# Mutating a nanobody against arabinose-5-phosphate isomerase

The target is arabinose-5-phosphate isomerase from Candidatus Planktophila dulcis, possibly a single domain of it: MSNNQTVESRALPLSNVPVIQLDASLKKALDKMTEHRLGIALIVGSDNKLVGVLTDGDLRRLLLGHQSPLPELLITPAINFGTRTPSVILASASVTEAATVMAQKEIWDLPVVDGSGKLIGLVHRHNLN

The starting nanobody, numbered sequentially along its chain, is: QVQLQESGGGLVQAGGSLRLSCAASGRTLSTYVMGWFRQAPGKEREFVAAVEGYGGSTYYADSVKGRFTISRDNAKNTVFLQMNSLKPEDTAVYYCAGSPLVDGVREQETYFYWGKGTQVTVSS

Backbone model:
């Protein structure tokens, strides 16, 4: 694999990724994740910058740790169950750097931003080959 | 292959100033987060300062705020640490670091590339 390949060249564009607004419900996040067949939803603010993510892992932890009725959870903003500190990689980074991050942190998906911090896509570990 | 090389360390009297430089080679890192860490003998490596590629935001450890200034010259692929009002407790090996990640800039685990370090010794 060429060292010149960038994350941007391998990233899924936002049209193919679950993207939801900061105030979107857990139900909306789950619908988008199902629609795109991805285990992550990217949560953005009004400026289209990444604020957080919700992953399949977050959902597992929610179900194992909560006592609230499911209908109540589904109308709650998704960000309340996700993380505001996801790992985020630059579009200009190499594919090798992305693969290293994913292996070291044991994660499958990385949100991708450009040099100004604008969200441009998602790189999935499968797509690095 | 990305390589980082620090320079500008040395011996200086308390109250003095030094300017560290970190030259990156192999690839341009203009969009990367670049940082400085330091390690005194017998202590763990600690965060000193960082600068983002986008937005230009800077971050400082509380112990150096107001005395140290991080900056970058993307045309030269170089990062600087201006250290003023130096104290004996600033004595350490200073390491330059770089990361393709934009989160966790204060955490050494976030940084991919590390220089070999430059010694700064501040005499009382």
């Amino acid at each position: 694999m060429s060292n010149n390949q960038t994350v941007e060249s391998r990233a899924l564009p936002l049209s193919n990724v679950p993207v939801i607004q900061l105030d979107a419900s857990l139900k909306k996040a789950l619908d988008k994740m199902t629609e795109h067949r991805l285990g992550i939803a990217l949560i953005v603010g009004s400026d289209n910058k990444l604020v957080g993510v919700l992953t399949d892992g977050d959902l597992r932890r929610l179900l194992l740790g909560h006592q609230s009725p499911l209908p109540e959870l589904l109308i709650t903003p998704a960000i309340n169950f996700g993380t505001r500190t996801p790992s985020v990689i630059l579009a200009s980074a190499s594919v090798t750097e992305a693969a290293t991050v994913m292996a070291q942190k044991e994660i499958w998906d990385l949100p991708v931003v450009d040099g100004s911090g604008k969200l441009i896509g998602l790189v999935h570990r499968h797509n690095l080959n | 292959q990305v390589q980082l090389q620090e320079s500008g360390g040395g011996l200086v009297q308390a109250g003095g100033s030094l300017r560290l430089s970190c030259a990156a080679s192999g690839r341009t890192l203009s969009t990367y987060v670049m940082g400085w860490f330091r390690q005194a003998p017998g202590k763990e490596r600690e965060f000193v300062a960082a600068v983002e590629g986008y937005g230009g935001s800077t971050y400082y450890a509380d112990s150096v705020k107001g005395r140290f200034t991080i900056s970058r010259d993307n045309a030269k692929n170089t990062v600087f640490l201006q250290m003023n009002s130096l104290k004996p407790e600033d004595t350490a090996v200073y390491y330059c670091a770089g990361s393709p990640l934009v989160d966790g800039v204060r955490e050494q685990e976030t940084y991919f590339y590390w220089g070999k370090g430059t010694q700064v010794t501040v005499s009382s």

All structures and outcomes here come from computation, and none has been measured in an experiment.

1. What does Tyr54His + Tyr113Asn do to the starting design? Predicted affinity decreases sharply, and no reliable pose emerges. Originally, Tyr54 in CDR2 rests against the target's Gly115 and Ser116, while Tyr113 in CDR3 touches and hydrogen-bonds to its Glu97. The shorter asparagine may not reach that glutamate, though either mutation could be responsible.

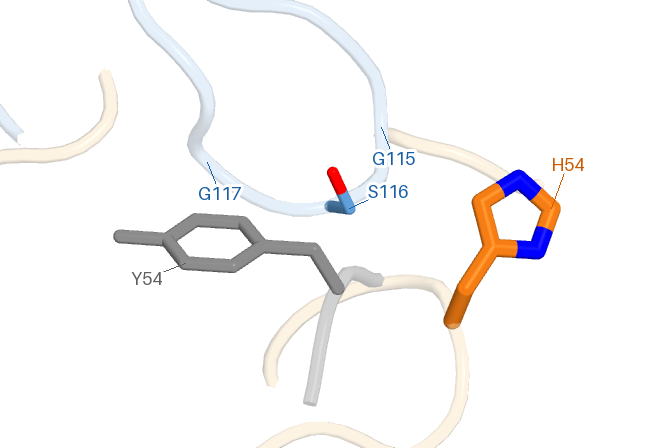
Tyr54His, overlaid on the earlier pose near target Gly115, Ser116 and Gly117, with the old side chain gray, the new one orange and target residues blue. Only one of the repeated predictions is pictured each time, with dashes for its possible hydrogen bonds; only those that persist from model to model count as bonds in the text.

2. How does Gly53Leu + Tyr54His + Val102Ile fare? It is far inferior by the score, with no dependable placement. Gly53 has no lasting target contact, but Val102 in CDR3 pairs its backbone with the target's Val88 and nestles against Val88, Leu90 and Val113. Extra bulk might disturb that pairing, although Tyr54His, shared with the first candidate, is also suspect.

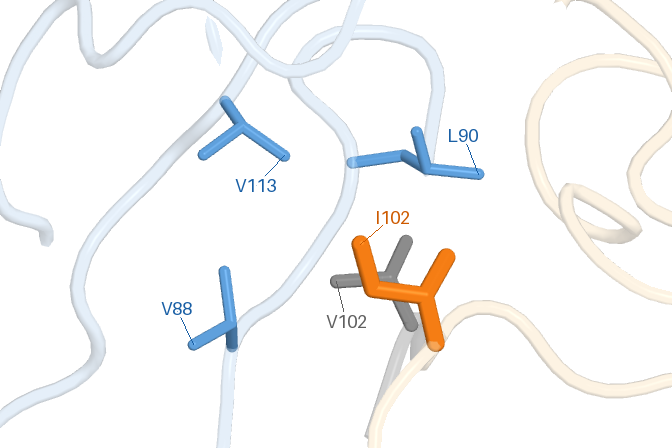
Val102Ile, overlaid on the earlier pose beside target Val88, Leu90 and Val113.

3. What about Asp103Tyr alone? Predicted affinity decreases steeply, and the complex becomes uncertain. Asp103 in CDR3 touches the target's Ser87 and hydrogen-bonds to the backbone of its Val88. In this background, a large ring apparently cannot make up for that small polar anchor.

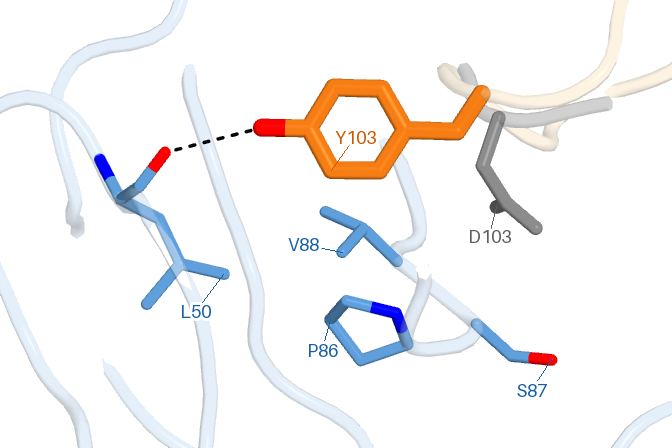
Asp103Tyr with target Leu50, Pro86, Ser87 and Val88.

4. Where does Tyr54Gln + Val102Ala lead? Predicted affinity increases, making this the running best. Gln54 still touches the target's Gly115 but leaves Ser116. Ala102 keeps the backbone bond and its contacts with target Val88 and Leu90, giving up Val113. Nearby, the binder's Thr31 settles against target Ser92, while its Tyr32 loses Leu90. Smaller side chains may let the loops seat better, but the credit cannot be divided.

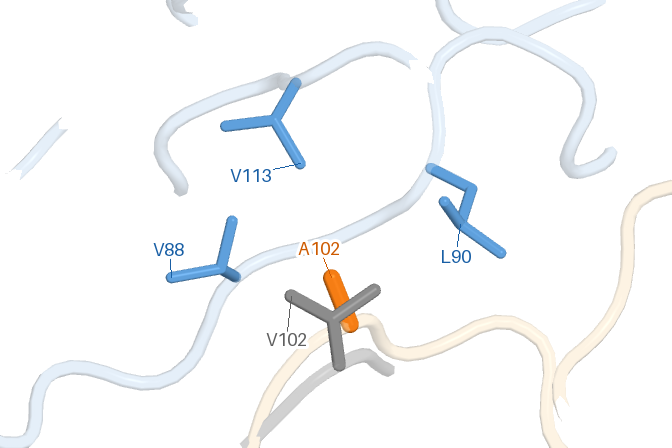
Val102Ala with target Val88, Leu90 and Val113.

5. On this new background, what comes of Asp103Tyr + Thr110Asn + Tyr113His? The candidate is far inferior by the score and cannot be placed reliably. It removes Asp103's bond to the target's Val88 backbone and alters a partner of its Glu97, while Thr110 has no stable contact to lose. Given candidate 3, losing the aspartate is a plausible cause.

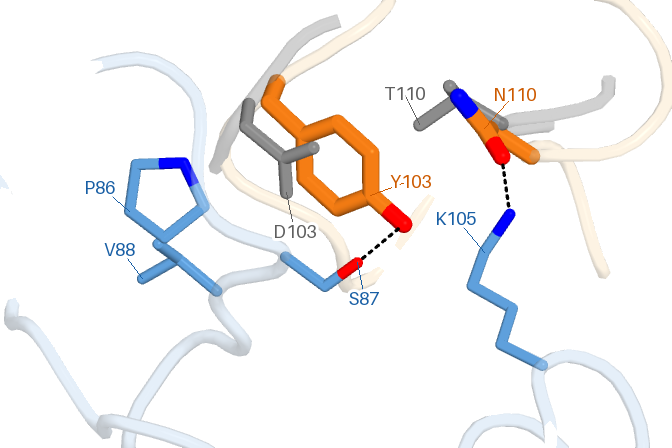
Asp103Tyr and Thr110Asn with target Pro86, Ser87, Val88 and Lys105.

6. How does the interface respond to Tyr32Arg + Leu101Arg + Asp103Met? There is a large decrease in predicted affinity, and no convincing pose. In the running best, Tyr32 in CDR1 lies against the target's Ala93 and hydrogen-bonds to Glu97, and Leu101 in CDR3 covers its Ile89 and Val101. A charge on that greasy patch is probably costly, and methionine cannot reproduce Asp103's hydrogen bond.

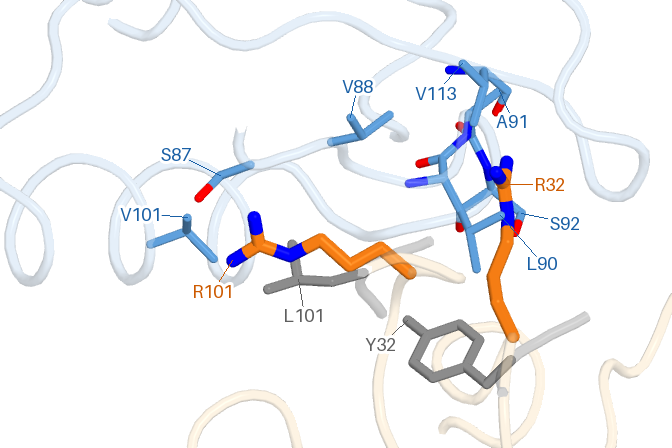
Leu101Arg and Tyr32Arg, overlaid on the earlier pose near target Val88, Leu90, Ser92 and Val101.

7. And Val33Pro + Asp103Tyr? This pair is superior by the score and becomes the running best. Pro33 in CDR1 only grazes the target's Leu90, as valine does. Tyr103 leans on target Val88, giving up the hydrogen bond and the Ser87 contact. These contacts do not explain the gain. Since the same tyrosine appears in two losing candidates, its effect seems to depend on its surroundings, perhaps including a stiffer CDR1.

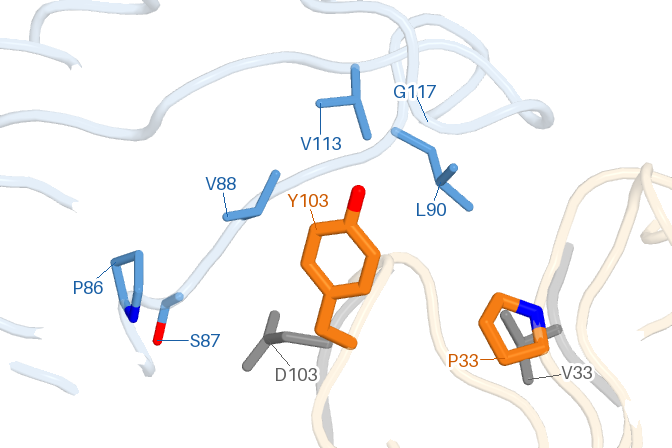
Asp103Tyr and Val33Pro with target Ser87, Val88, Leu90 and Val113.

8. What is the effect of Tyr32Phe? Predicted affinity is essentially unchanged, so the running best stands. The ring keeps tyrosine's present contacts with the target's Leu90, Ala93 and Glu97 but loses the hydrogen bond to Glu97. Meanwhile, the binder's Arg27 gains a bond to the backbone of target Ser92. The hydroxyl looks dispensable, or its loss is offset.

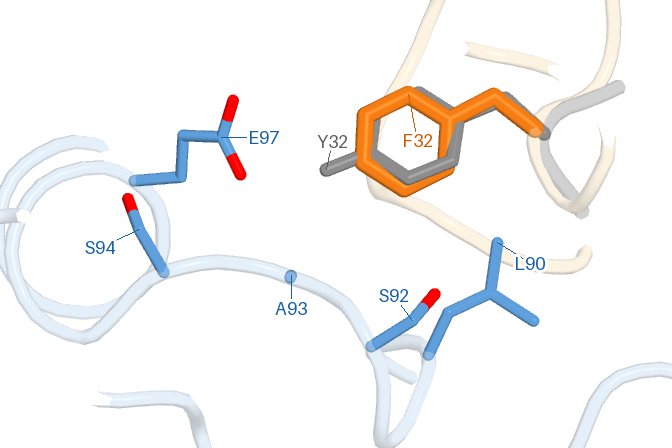
Tyr32Phe with target Leu90, Ala93 and Glu97.

9. What follows from Tyr32Leu + Pro100Leu + Ala102Thr? Predicted affinity decreases greatly, leaving no trustworthy pose. Besides losing the ring at 32, this candidate changes both CDR3 residues that pair with the target's backbone, Pro100 with Leu90 and Ala102 with Val88. Proline restricts backbone rotation, so replacing it may loosen the shape this pairing needs.

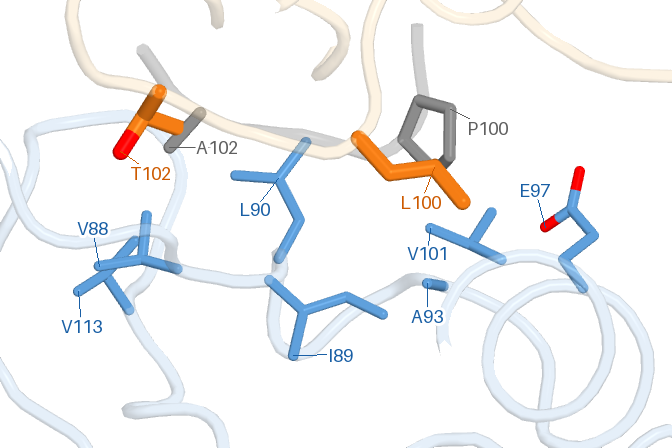
Pro100Leu and Ala102Thr with target Val88, Ile89, Leu90 and Glu97.

10. How does Thr31Met + Pro100Lys compare? It is far inferior by the score, and its position is unresolved. Methionine lacks the hydroxyl with which Thr31 can bond to the target's Ser92. Lysine might seem suited to the target's Glu97, which Pro100 touches, but any attraction appears insufficient to offset the losses.

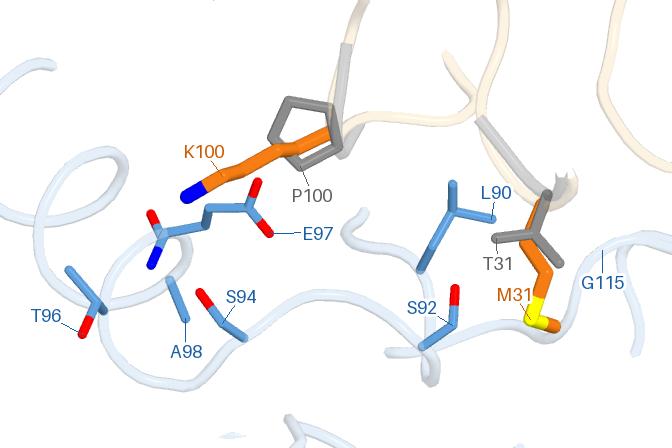
Pro100Lys and Thr31Met, overlaid on the earlier pose near target Leu90, Ser92 and Glu97.

11. What does Thr110Asn do by itself? Predicted affinity increases, and the mutation joins the running best. Threonine at this CDR3 position makes no consistent contact, whereas asparagine hydrogen-bonds to the target's Lys105. Its amide oxygen reaches slightly farther and suits a lysine partner, which likely explains the gain.

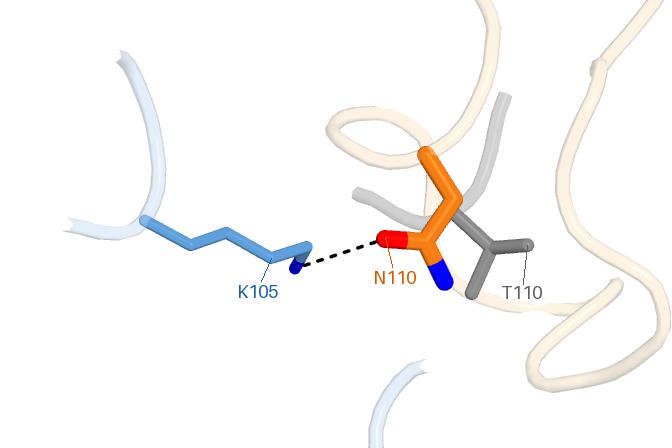
Thr110Asn with target Lys105.

12. What happens with Tyr32Ser + Ser99Thr + Tyr113His? The trio is superior by the score and is carried forward. Ser32 leaves the target's Ala93 and Glu97 and only brushes Leu90, Thr99 loses serine's faint touch on Leu90, and His113 preserves the contact and hydrogen bond with Glu97. Elsewhere, the binder's Arg27, Pro100 and Leu101 gain contacts with target Glu97, Ile89 and Ser87 respectively, while its Phe112 leaves Glu97. Removing the ring at 32 may let the loops settle closer, though no mutation is isolated.

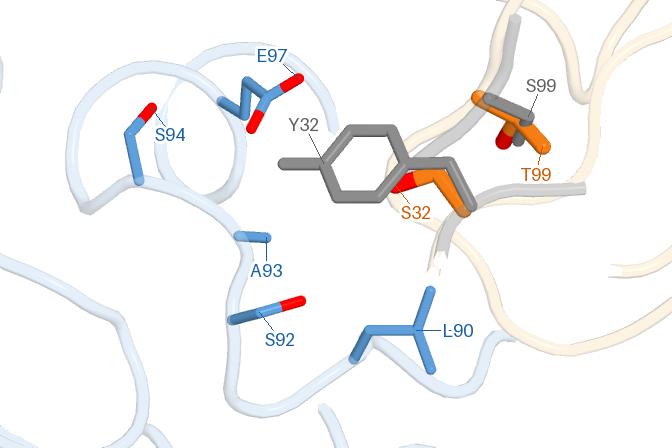
Tyr32Ser and Ser99Thr with target Leu90, Ala93 and Glu97.

13. What does Pro100Arg + Tyr103Ser bring? A large decrease in predicted affinity, with no credible pose. Pro100 now fits against the target's Ile89 and Glu97 while bonding to the Leu90 backbone, and Tyr103 covers its Val88. Arginine probably fits poorly in proline's compact space, and serine offers little surface to cover a valine.

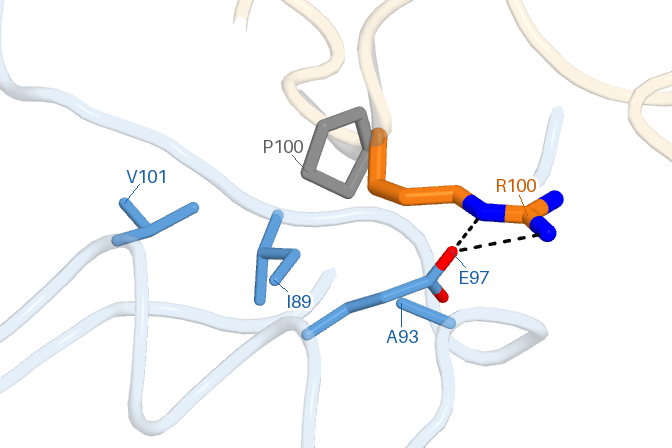
Pro100Arg with target Ile89, Ala93, Glu97 and Val101.

14. How does Leu101Tyr + Asn110Gln turn out? It is far inferior by the score. Tyr101 keeps the target's Val101 and reaches Lys105, but abandons Ser87 and Ile89. Gln110 only skims Lys105, without the hydrogen bond. The binder's Arg27 and His113 lose some contact with Glu97, and its Phe112 shifts from Lys105 to Glu97. A new bond from Arg27 to the target's Ser92 backbone does not compensate. Both replacements may simply be too long.

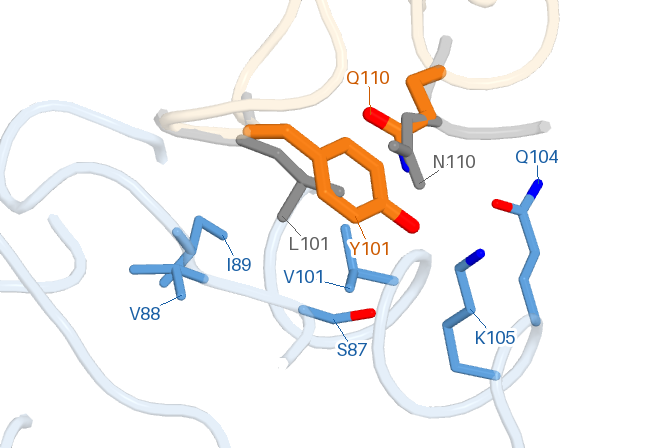
Leu101Tyr and Asn110Gln with target Ser87, Ile89, Val101 and Lys105.

15. What about Thr31Ser + Pro100Thr + Phe112His? Predicted affinity decreases heavily, and the pose is indeterminate. Serine could retain Thr31's bond to the target's Ser92, but the proline is gone again. Phe112 in CDR3 spans the target's helical Thr100, Val101, Gln104 and Lys105, a surface that the smaller, more polar histidine probably covers less well.

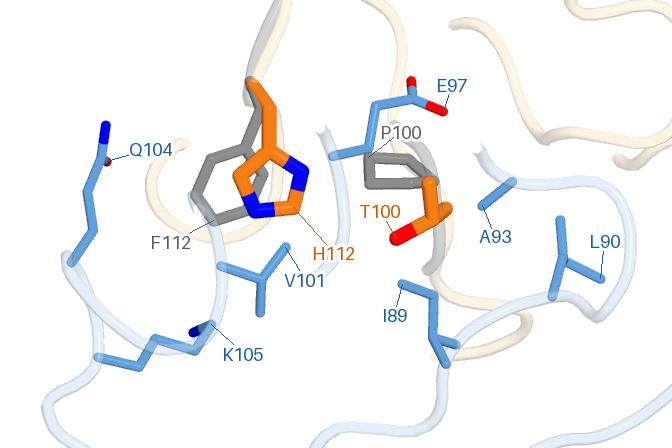
Pro100Thr and Phe112His, overlaid on the earlier pose near target Ile89, Glu97, Val101 and Lys105.

16. Where does Leu101Thr + Ala102Gly + Tyr103His land? Far below the running best by the score, with no well-defined pose. The original three residues cover the target's Ser87 through Leu90, plus its Val101. All three replacements shed nonpolar surface, and glycine adds flexibility, which plausibly undermines the backbone pairing with Val88.

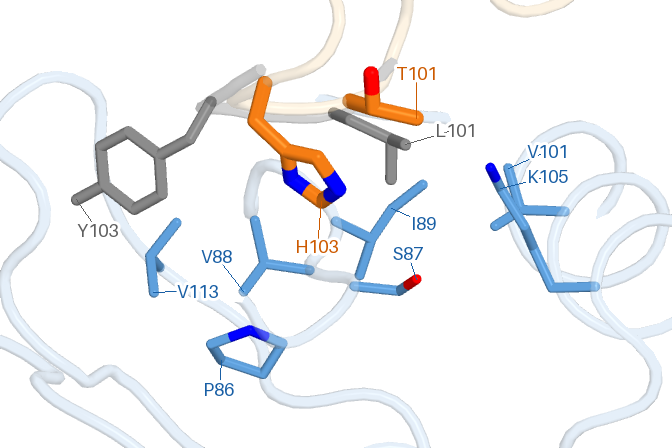
Leu101Thr and Tyr103His with target Ser87, Val88, Ile89 and Val101.

17. What results from Ala102Met + Tyr103Leu + Glu109Tyr? Predicted affinity decreases markedly. Met102 keeps the backbone bond and the target's Leu90, and extends to Val113 and Gly117, but no longer nestles against Val88. Leu103 also leaves Val88, just grazing target Pro86, and the binder's Leu101 loses Ser87. Tyr109, like the glutamate, hardly meets target Lys105. Uncovering Val88 seems the likeliest cost.

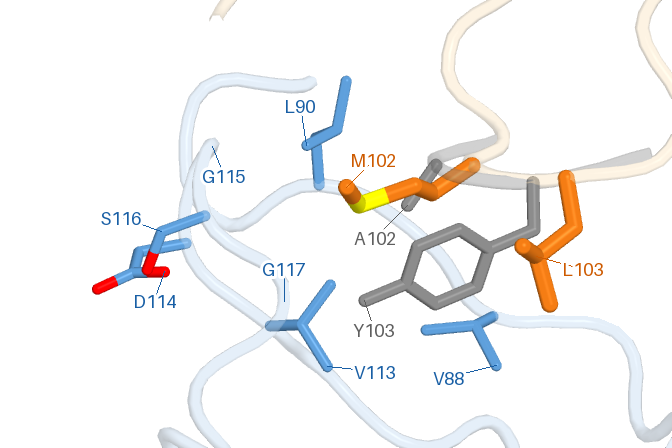
Ala102Met and Tyr103Leu with target Val88, Leu90, Val113 and Gly117.

The best design overall is candidate 12, which is far superior to the start by the score and has a confidently predicted interface. It carries Tyr32Ser + Val33Pro + Tyr54Gln + Ser99Thr + Val102Ala + Asp103Tyr + Thr110Asn + Tyr113His.

Its sequence is: QVQLQESGGGLVQAGGSLRLSCAASGRTLSTSPMGWFRQAPGKEREFVAAVEGQGGSTYYADSVKGRFTISRDNAKNTVFLQMNSLKPEDTAVYYCAGTPLAYGVREQENYFHWGKGTQVTVSS

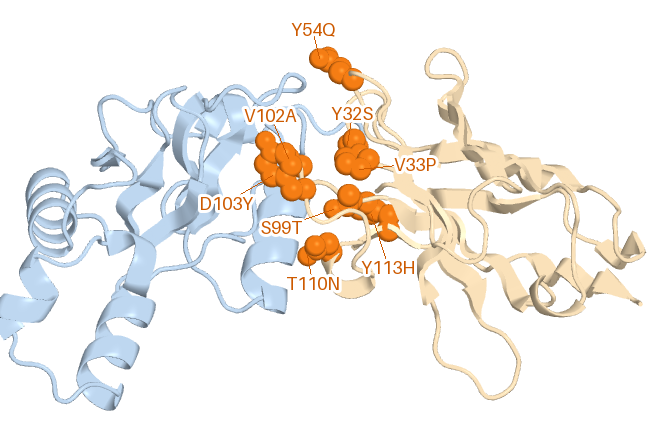
The whole final complex, with the target pale blue, the binder pale orange and side chains that differ from the start as orange spheres.

For this target, the predictions favor a CDR3 that pairs its backbone with target Val88 and Leu90, using a rigid proline at binder position 100 and a small alanine at 102. Nonpolar surface completes the fit, with the binder's Leu101 over target Ile89 and Val101, and its Phe112 along the helix. Tyrosine at binder position 103 can cover Val88, but only in a suitable background.

Around that core, the favored design gives polar target residues matching partners: a salt bridge from Arg27 and a hydrogen bond from His113 for Glu97, Thr31 for Ser92, and Asn110 for Lys105, the only gain isolated by a single mutation. Binder positions 32 and 54 need not be aromatic.

The predictions argue against replacing Pro100, putting charged, polar or bulkier residues at binder position 101, going larger than alanine at 102, or lengthening Asn110. These warnings all come from combined mutations, so they describe patterns more firmly than individual causes.